Designing a minibinder for a fasciclin domain

How can a helical binder grip a patch of strands and loops where greasy side chains lie among polar groups and charges? It has to cover the nonpolar surface while replacing the hydrogen bonds that any buried polar group once made with water. The target posing this problem is a fasciclin domain-containing protein from Burkholderiales. All structures here are computed, and every effect on binding is an estimate that no experiment has tested.

Target sequence: MSTFNKLAVQAGLADTLKAAAPHTVFAPSDDAFKAVPAKTLADLQANPAQLKEVLTYHIVAGSMKAEQVKNGNAKTLNGANVALSRAGSFVTVEEAMVEKADIVATNGVVHVVDRVLMPPKK

Starting binder sequence: SEEELNKAIEEKAEELLLLYEDPEDARDEVYDIVSDEAGELLGVDVYSEETIFIIRNLTRTVLMYIRYLRKLNQ

The two are predicted to dock like this:
Amino acid sequence: MSTFNKLAVQAGLADTLKAAAPHTVFAPSDDAFKAVPAKTLADLQANPAQLKEVLTYHIVAGSMKAEQVKNGNAKTLNGANVALSRAGSFVTVEEAMVEKADIVATNGVVHVVDRVLMPPKK
Amino acid sequence: SEEELNKAIEEKAEELLLLYEDPEDARDEVYDIVSDEAGELLGVDVYSEETIFIIRNLTRTVLMYIRYLRKLNQ
């Protein structure tokens, strides 16, 4: 999760995440970032606009606890949709599993996911 | 209801965990269960594009859940 926070600062999202309007963040674990090819991660870090597109795909407006997840699409700050699904207490976002849910943040909720979400190519 | 759907899916996942060594082999059975339960418990048209999308994604989530449970039991 610390990798996600560093990248968010690099992409200029710190103010967005501190804003008064609540957000739900699907934050990849640091281990999840290890599965991203090194060249892909380096290219994102060299390109803040592209990095912002990827990171905003992990953010949905509003406060959503795991038990409030509804099956279907949710619109991200990127503008593209992510598929949310729930089987009991097991929540997925696209092909990522929520590893740790309902982390209370100042302006919303954080769910730790086991994979980095990549927005669909334009 | 959504609650009844979640409960039915959890119970079925535990049964399928014991029947299939590779959860992907259960995909068709899981799809049928999810589709039937969604139609029955939510009263939705299972042939609509939106509902088919939900059924497909929920099927994937159930298979991921079964795989997760298997890892916990190792």

The 74-residue binder meets the target with helices 1 and 3. Each design makes substitutions in the reference, meaning the best binder so far, and is compared with it.

1. Can the F53Y and L58Q variant out-bind the starting design? Yes, it is predicted to, and it becomes the reference. On helix 3, leucine 58 only rests against target N71, whereas glutamine hydrogen-bonds to it and to the backbone of target R86. Tyrosine 53 merely grazes target N73 and A83, where phenylalanine packed. An amide may suit this polar patch, but neither substitution is tested alone.

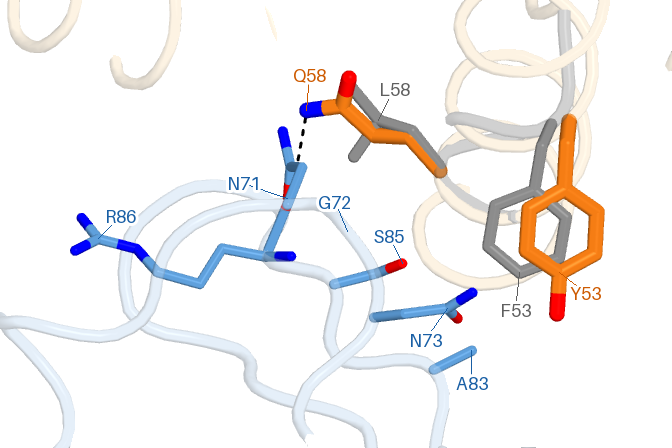
L58Q and F53Y near target N71, N73, A83 and R86, with old side chains gray, new ones orange and target residues blue. The close-ups each come from a single predicted structure, whose polar contacts are dashed; the discussion ignores those that don't recur across predictions.

2. True or false: N6D with Y65M would cost the binder some binding. True, the predicted loss is large. On helix 1, aspartate 6 trades asparagine's hydrogen bond to the target's G88 backbone for a salt bridge with target R86. On helix 3, methionine 65 lies against target F90 as tyrosine did. The lost bond may matter, since aspartate cannot donate one.

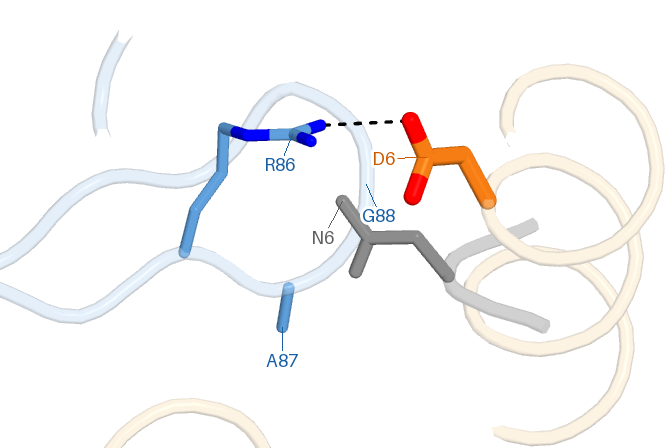
N6D beside target R86, A87 and G88.

3. Tell me whether I9L with L18E affects binding. It seems to: predicted binding improves, and both substitutions carry forward. Isoleucine 9 on helix 1 sat against target A87, while leucine only brushes target R86 and A87. Loop position 18 stays clear of the target. Binder N6 now hydrogen-bonds to target N71, so helix 1 may settle differently, but the contacts offer no clear explanation.

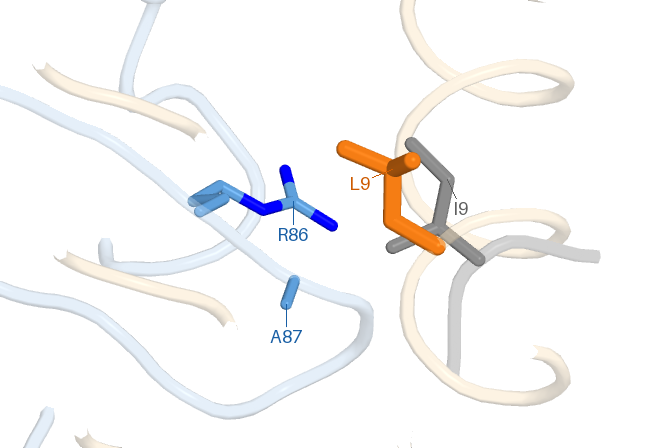
I9L beside target R86 and A87.

4. Can the T61V and Y68I variant out-bind the reference? No, it falls far short in the prediction, which cannot place it reliably on the target. On helix 3, T61 had hydrogen-bonded to target S85 and T92, and Y68 had covered target F90 and M97. Valine keeps threonine's shape without its hydroxyl, and isoleucine lacks tyrosine's broad ring. Either loss could be responsible.

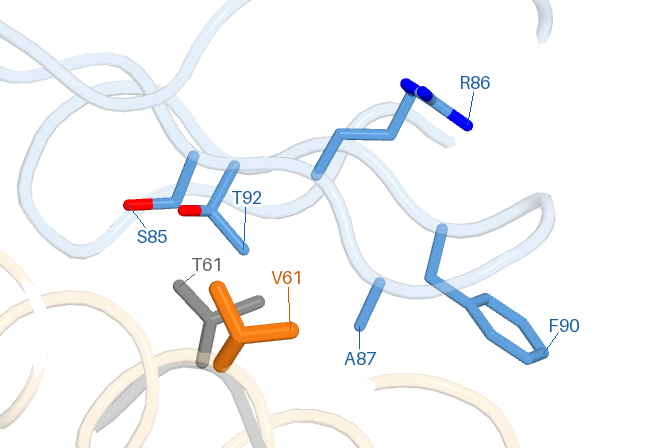
T61V among target S85, R86, F90 and T92.

5. True or false: A13I, E14Y and Y65A together would weaken binding. False; predicted binding rises greatly, and this design becomes the reference. On helix 1, isoleucine 13 reaches target F90 and tyrosine 14 skims it, where neither predecessor made steady contact. Alanine 65 still touches that ring from helix 3. Trimming one side chain while enlarging another plausibly builds a better hydrophobic pocket around it.

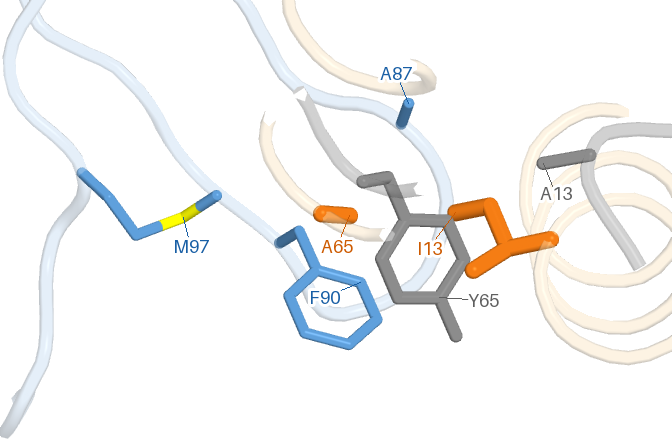
Y65A and A13I near target A87, F90 and M97.

6. Does I54Y with A65Y affect how the binder binds? It seems to: modeled binding weakens sharply. On helix 3, tyrosine 54 adds a hydrogen bond to target N71, which isoleucine only touched. Tyrosine 65 keeps target F90 and adds target A87 and S89, but binder E10 loses its bonds to S89 and binder L9 leaves A87. The bulky ring may crowd out helix 1.

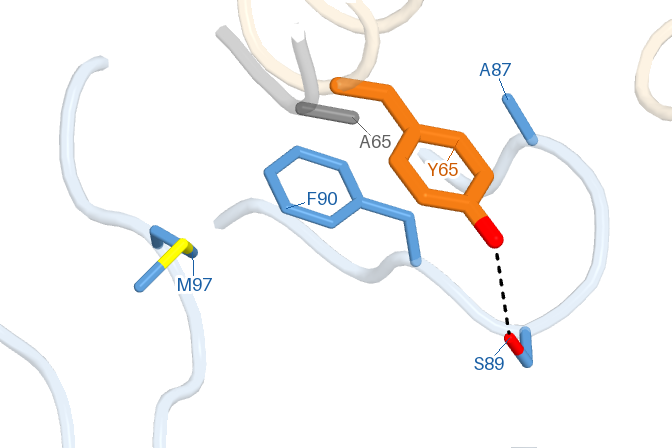
A65Y near target A87, S89 and F90.

7. Can the E10Q and R60E variant out-bind the reference? No, the prediction is a tie, and the reference stays. Glutamine 10 on helix 1 preserves glutamate's contacts with target G88 and S89, suggesting that the charge is unnecessary. Glutamate 60 on helix 3 gives up arginine's salt bridge to target E95 and its bond to the target's E94 backbone. These may be worth little, perhaps because water competes for them.

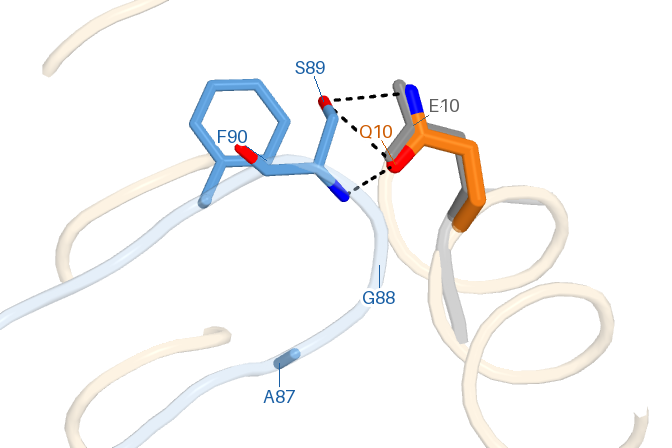
E10Q beside target G88 and S89.

8. True or false: N6E with L69E would cost the binder some binding. True, much of the predicted binding is lost, and no dependable bound arrangement emerges. Binder N6 had bonded to the target's G88 backbone, and L69 on helix 3 had leaned on target F90. Glutamate is neither a hydrogen-bond donor nor a good partner for a nonpolar ring, so both substitutions are suspect.

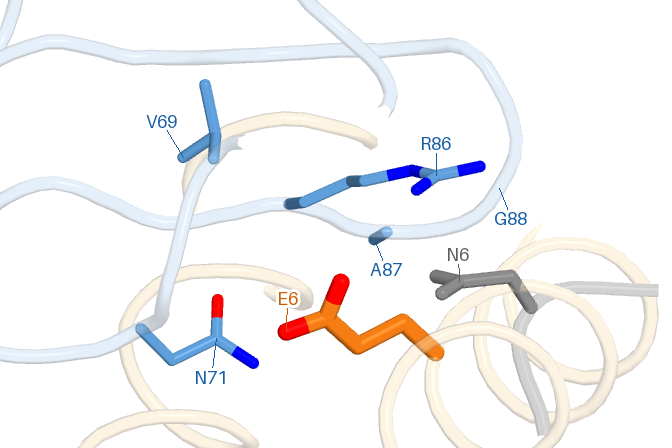
N6E, overlaid on the reference's pose, near target R86, A87 and G88.

9. Tell me whether L9F with L69I affects binding. It appears to: computed binding drops steeply. Phenylalanine 9 still meets target A87, and isoleucine 69 still meets target F90. However, binder N6, E10 and Y68 lose their packing against target R86, G88 and F90, respectively. Shape seems to matter here, with the larger ring or the shifted branch perhaps unsettling its neighbors.

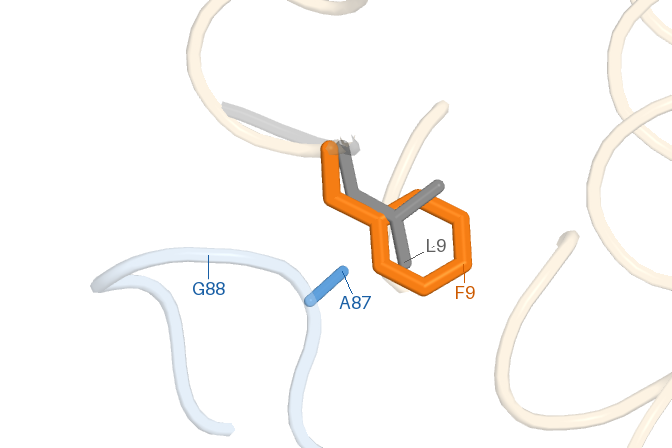
L9F beside target A87 and G88.

10. Can the Q58D and Y68H variant beat the reference? No, it is predicted to bind far more weakly. Aspartate 58 bonds to target N71 and S85 through its side chain, but glutamine's backbone bond to S85 and its reach to target R86 are gone. Histidine 68 hardly meets target F90 and M97, which tyrosine covered. A smaller, more polar ring probably suits them less, though aspartate may share the blame.

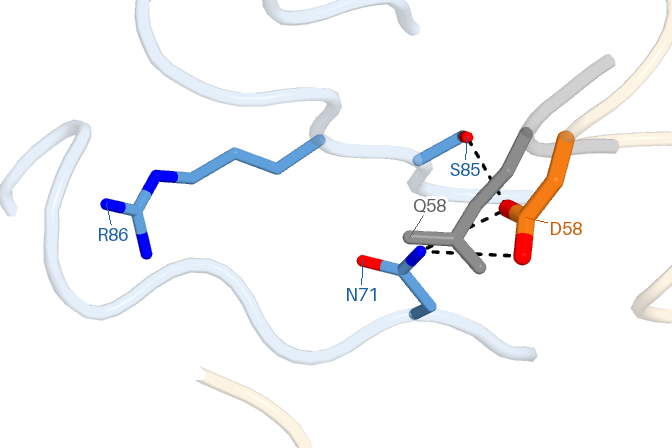
Q58D among target N71, S85 and R86.

11. True or false: I13A, E37L and Q58L would reduce binding. True, and the expected loss is large. Alanine 13 no longer reaches target F90, and position 37 on helix 2 remains outside the interface. Leucine 58 keeps touching target N71 but drops the hydrogen bonds to target S85 and R86, while the backbone of binder N57 also releases S85. Lost packing and lost bonding may both contribute.

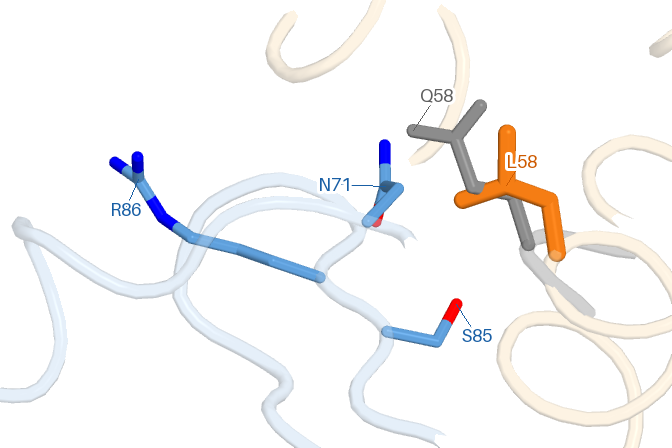
Q58L among target N71, S85 and R86.

12. Do N6R, Y53N and Q58S together affect binding? They seem to: predicted binding becomes much weaker. Arginine 6 finds the backbone of target V69 but brings its positive charge close to target R86. Asparagine 53 loses the packing and hydrogen bond that tyrosine makes with target N73 in the reference, and serine 58 only grazes target N71 and S85. Repulsion and shortened reach are both plausible causes.

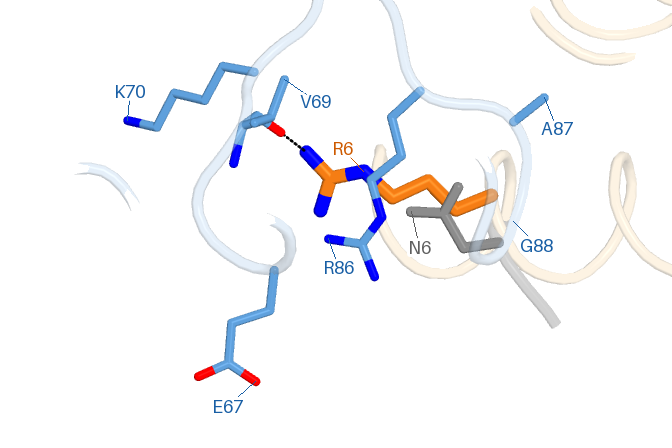
N6R near target V69, R86 and G88.

13. Can the I13A and Q58I variant out-bind the reference? No, its predicted binding falls short. Alanine 13 again loses target F90. Isoleucine 58 cannot make glutamine's bond to target R86, but it retains the packing against target N71 and the backbone bond to target S85. That surviving bond may be why the loss is milder than in design 11.

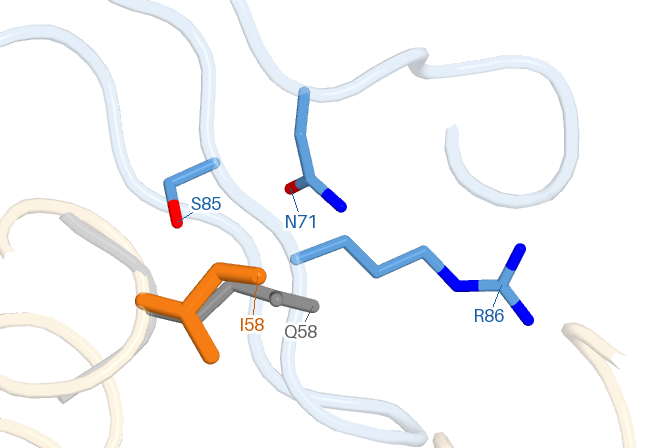
Q58I among target N71, S85 and R86.

14. True or false: E10S with Y53V would cost the binder some binding. True, binding is predicted to decline. Serine 10 loses glutamate's hydrogen bonds to target S89 and scarcely reaches target G88, while valine 53 loses tyrosine's hold on target N73. Both side chains are probably too short for these partners, though their effects cannot be separated.

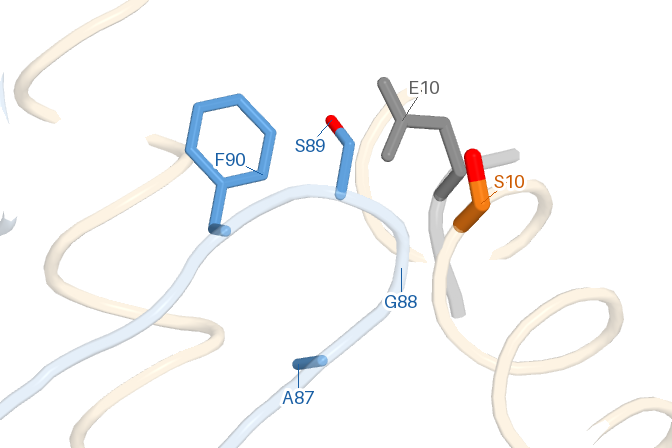
E10S beside target G88 and S89.

15. Tell me whether L42F, Y53I and Q58L affect binding. They seem to: modeled binding weakens greatly. Position 42 on helix 2 has no lasting target contact before or after. Isoleucine 53 lets go of target N73, and leucine 58 keeps only target N71. Binder positions 57, 58 and 61 all stop hydrogen-bonding to target S85, suggesting that helix 3 sits less well along that strand.

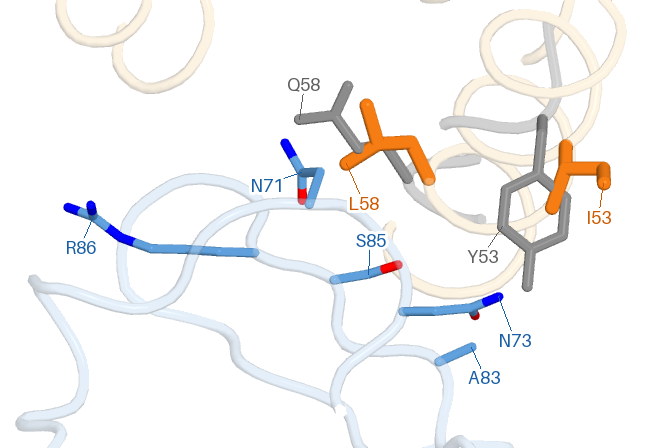
Q58L and Y53I near target N71, N73, S85 and R86.

16. Can the D28P and Q58I variant out-bind the reference? No, it roughly ties in predicted binding and is not kept. Position 28 on helix 2 stays off the target. Isoleucine 58 again holds target N71 and S85 without target R86, so glutamine's side-chain bond appears dispensable. Unless proline compensates unseen, this points to I13A as the cause of the loss in design 13.

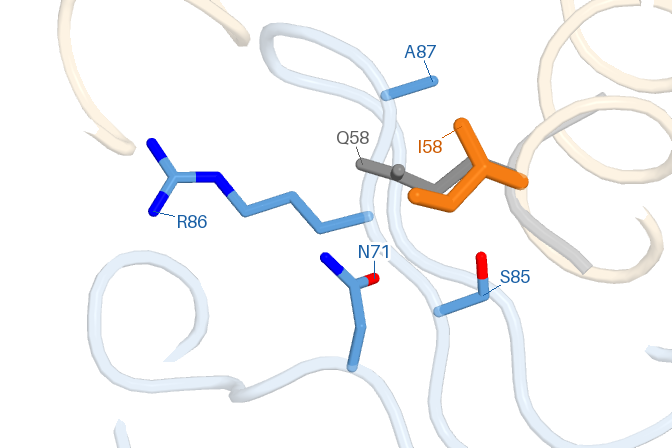
Q58I near target N71, S85, R86 and A87.

17. True or false: Y53N, Q58L and R60N would weaken binding. True, some predicted binding is lost. Asparagine 53 misses target N73, leucine 58 forfeits the bonds to target S85 and R86, and asparagine 60 leaves target E94 and E95. Since design 7 tolerates losing the arginine, the substitutions at 53 and 58 are the likelier causes.

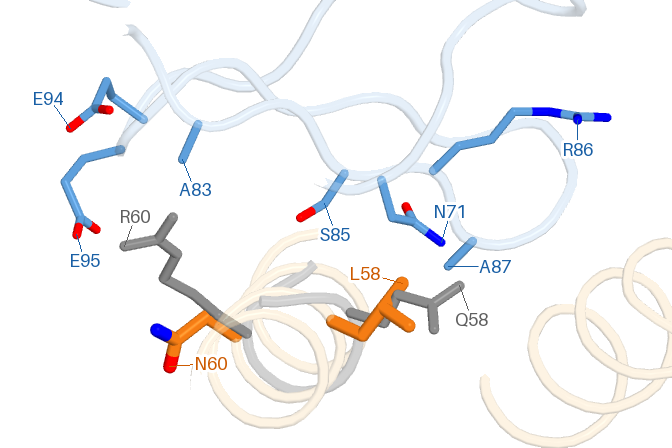
Q58L and R60N near target N71, S85, R86, E94 and E95.

18. Does L9M with Y53T affect how the binder binds? It seems to: computed binding weakens. Methionine 9 touches target A87 as leucine did, although binder N6 slips off target R86. Threonine 53 has a hydroxyl, like tyrosine, yet makes no stable contact with target N73. The ring's reach may be what is missing, but methionine could also play a part.

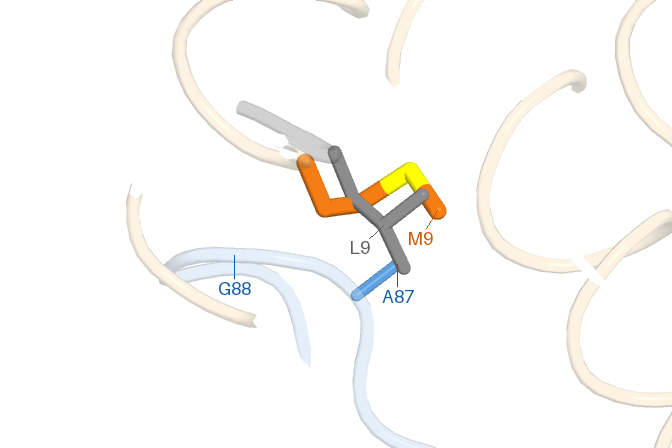
L9M beside target A87 and G88.

The best binder overall is design 5, which carries I9L, A13I, E14Y, L18E, F53Y, L58Q and Y65A. It is predicted to bind far better than the starting design, and its interface is modeled with confidence.

Final binder sequence: SEEELNKALEEKIYELLELYEDPEDARDEVYDIVSDEAGELLGVDVYSEETIYIIRNQTRTVLMAIRYLRKLNQ

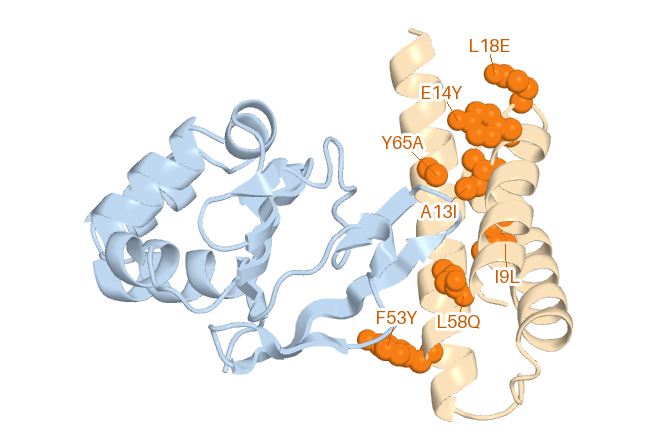
The whole final complex, with the target pale blue, the binder pale orange and side chains that differ from the start as orange spheres.

What does this target want from a binder? Because substitutions always come in groups, each preference is an inference. The predictions favor a fitted hydrophobic pocket around target F90, built from binder I13, L69, an aromatic Y68 and a small A65. Beside it, binder M64 and Y68 cover target M97, and binder L9 meets target A87.

Around that core, the predictions favor well-placed hydrogen bonds: asparagine at binder position 6 for the target's G88 backbone, glutamate or glutamine at 10 for target S89, tyrosine at 53 for target N73, and threonine at 61 for target S85 and T92. Binder position 58 accepts glutamine or isoleucine, both of which preserve its backbone bond to target S85. The salt bridge from binder R60 appears optional.

The predictions disfavor binders with a charge at 6 or 69, phenylalanine or methionine at 9, shorter side chains at 10, 13, 53 or 68, leucine, aspartate or serine at 58, valine at 61, bulk at 65, or isoleucine at 69.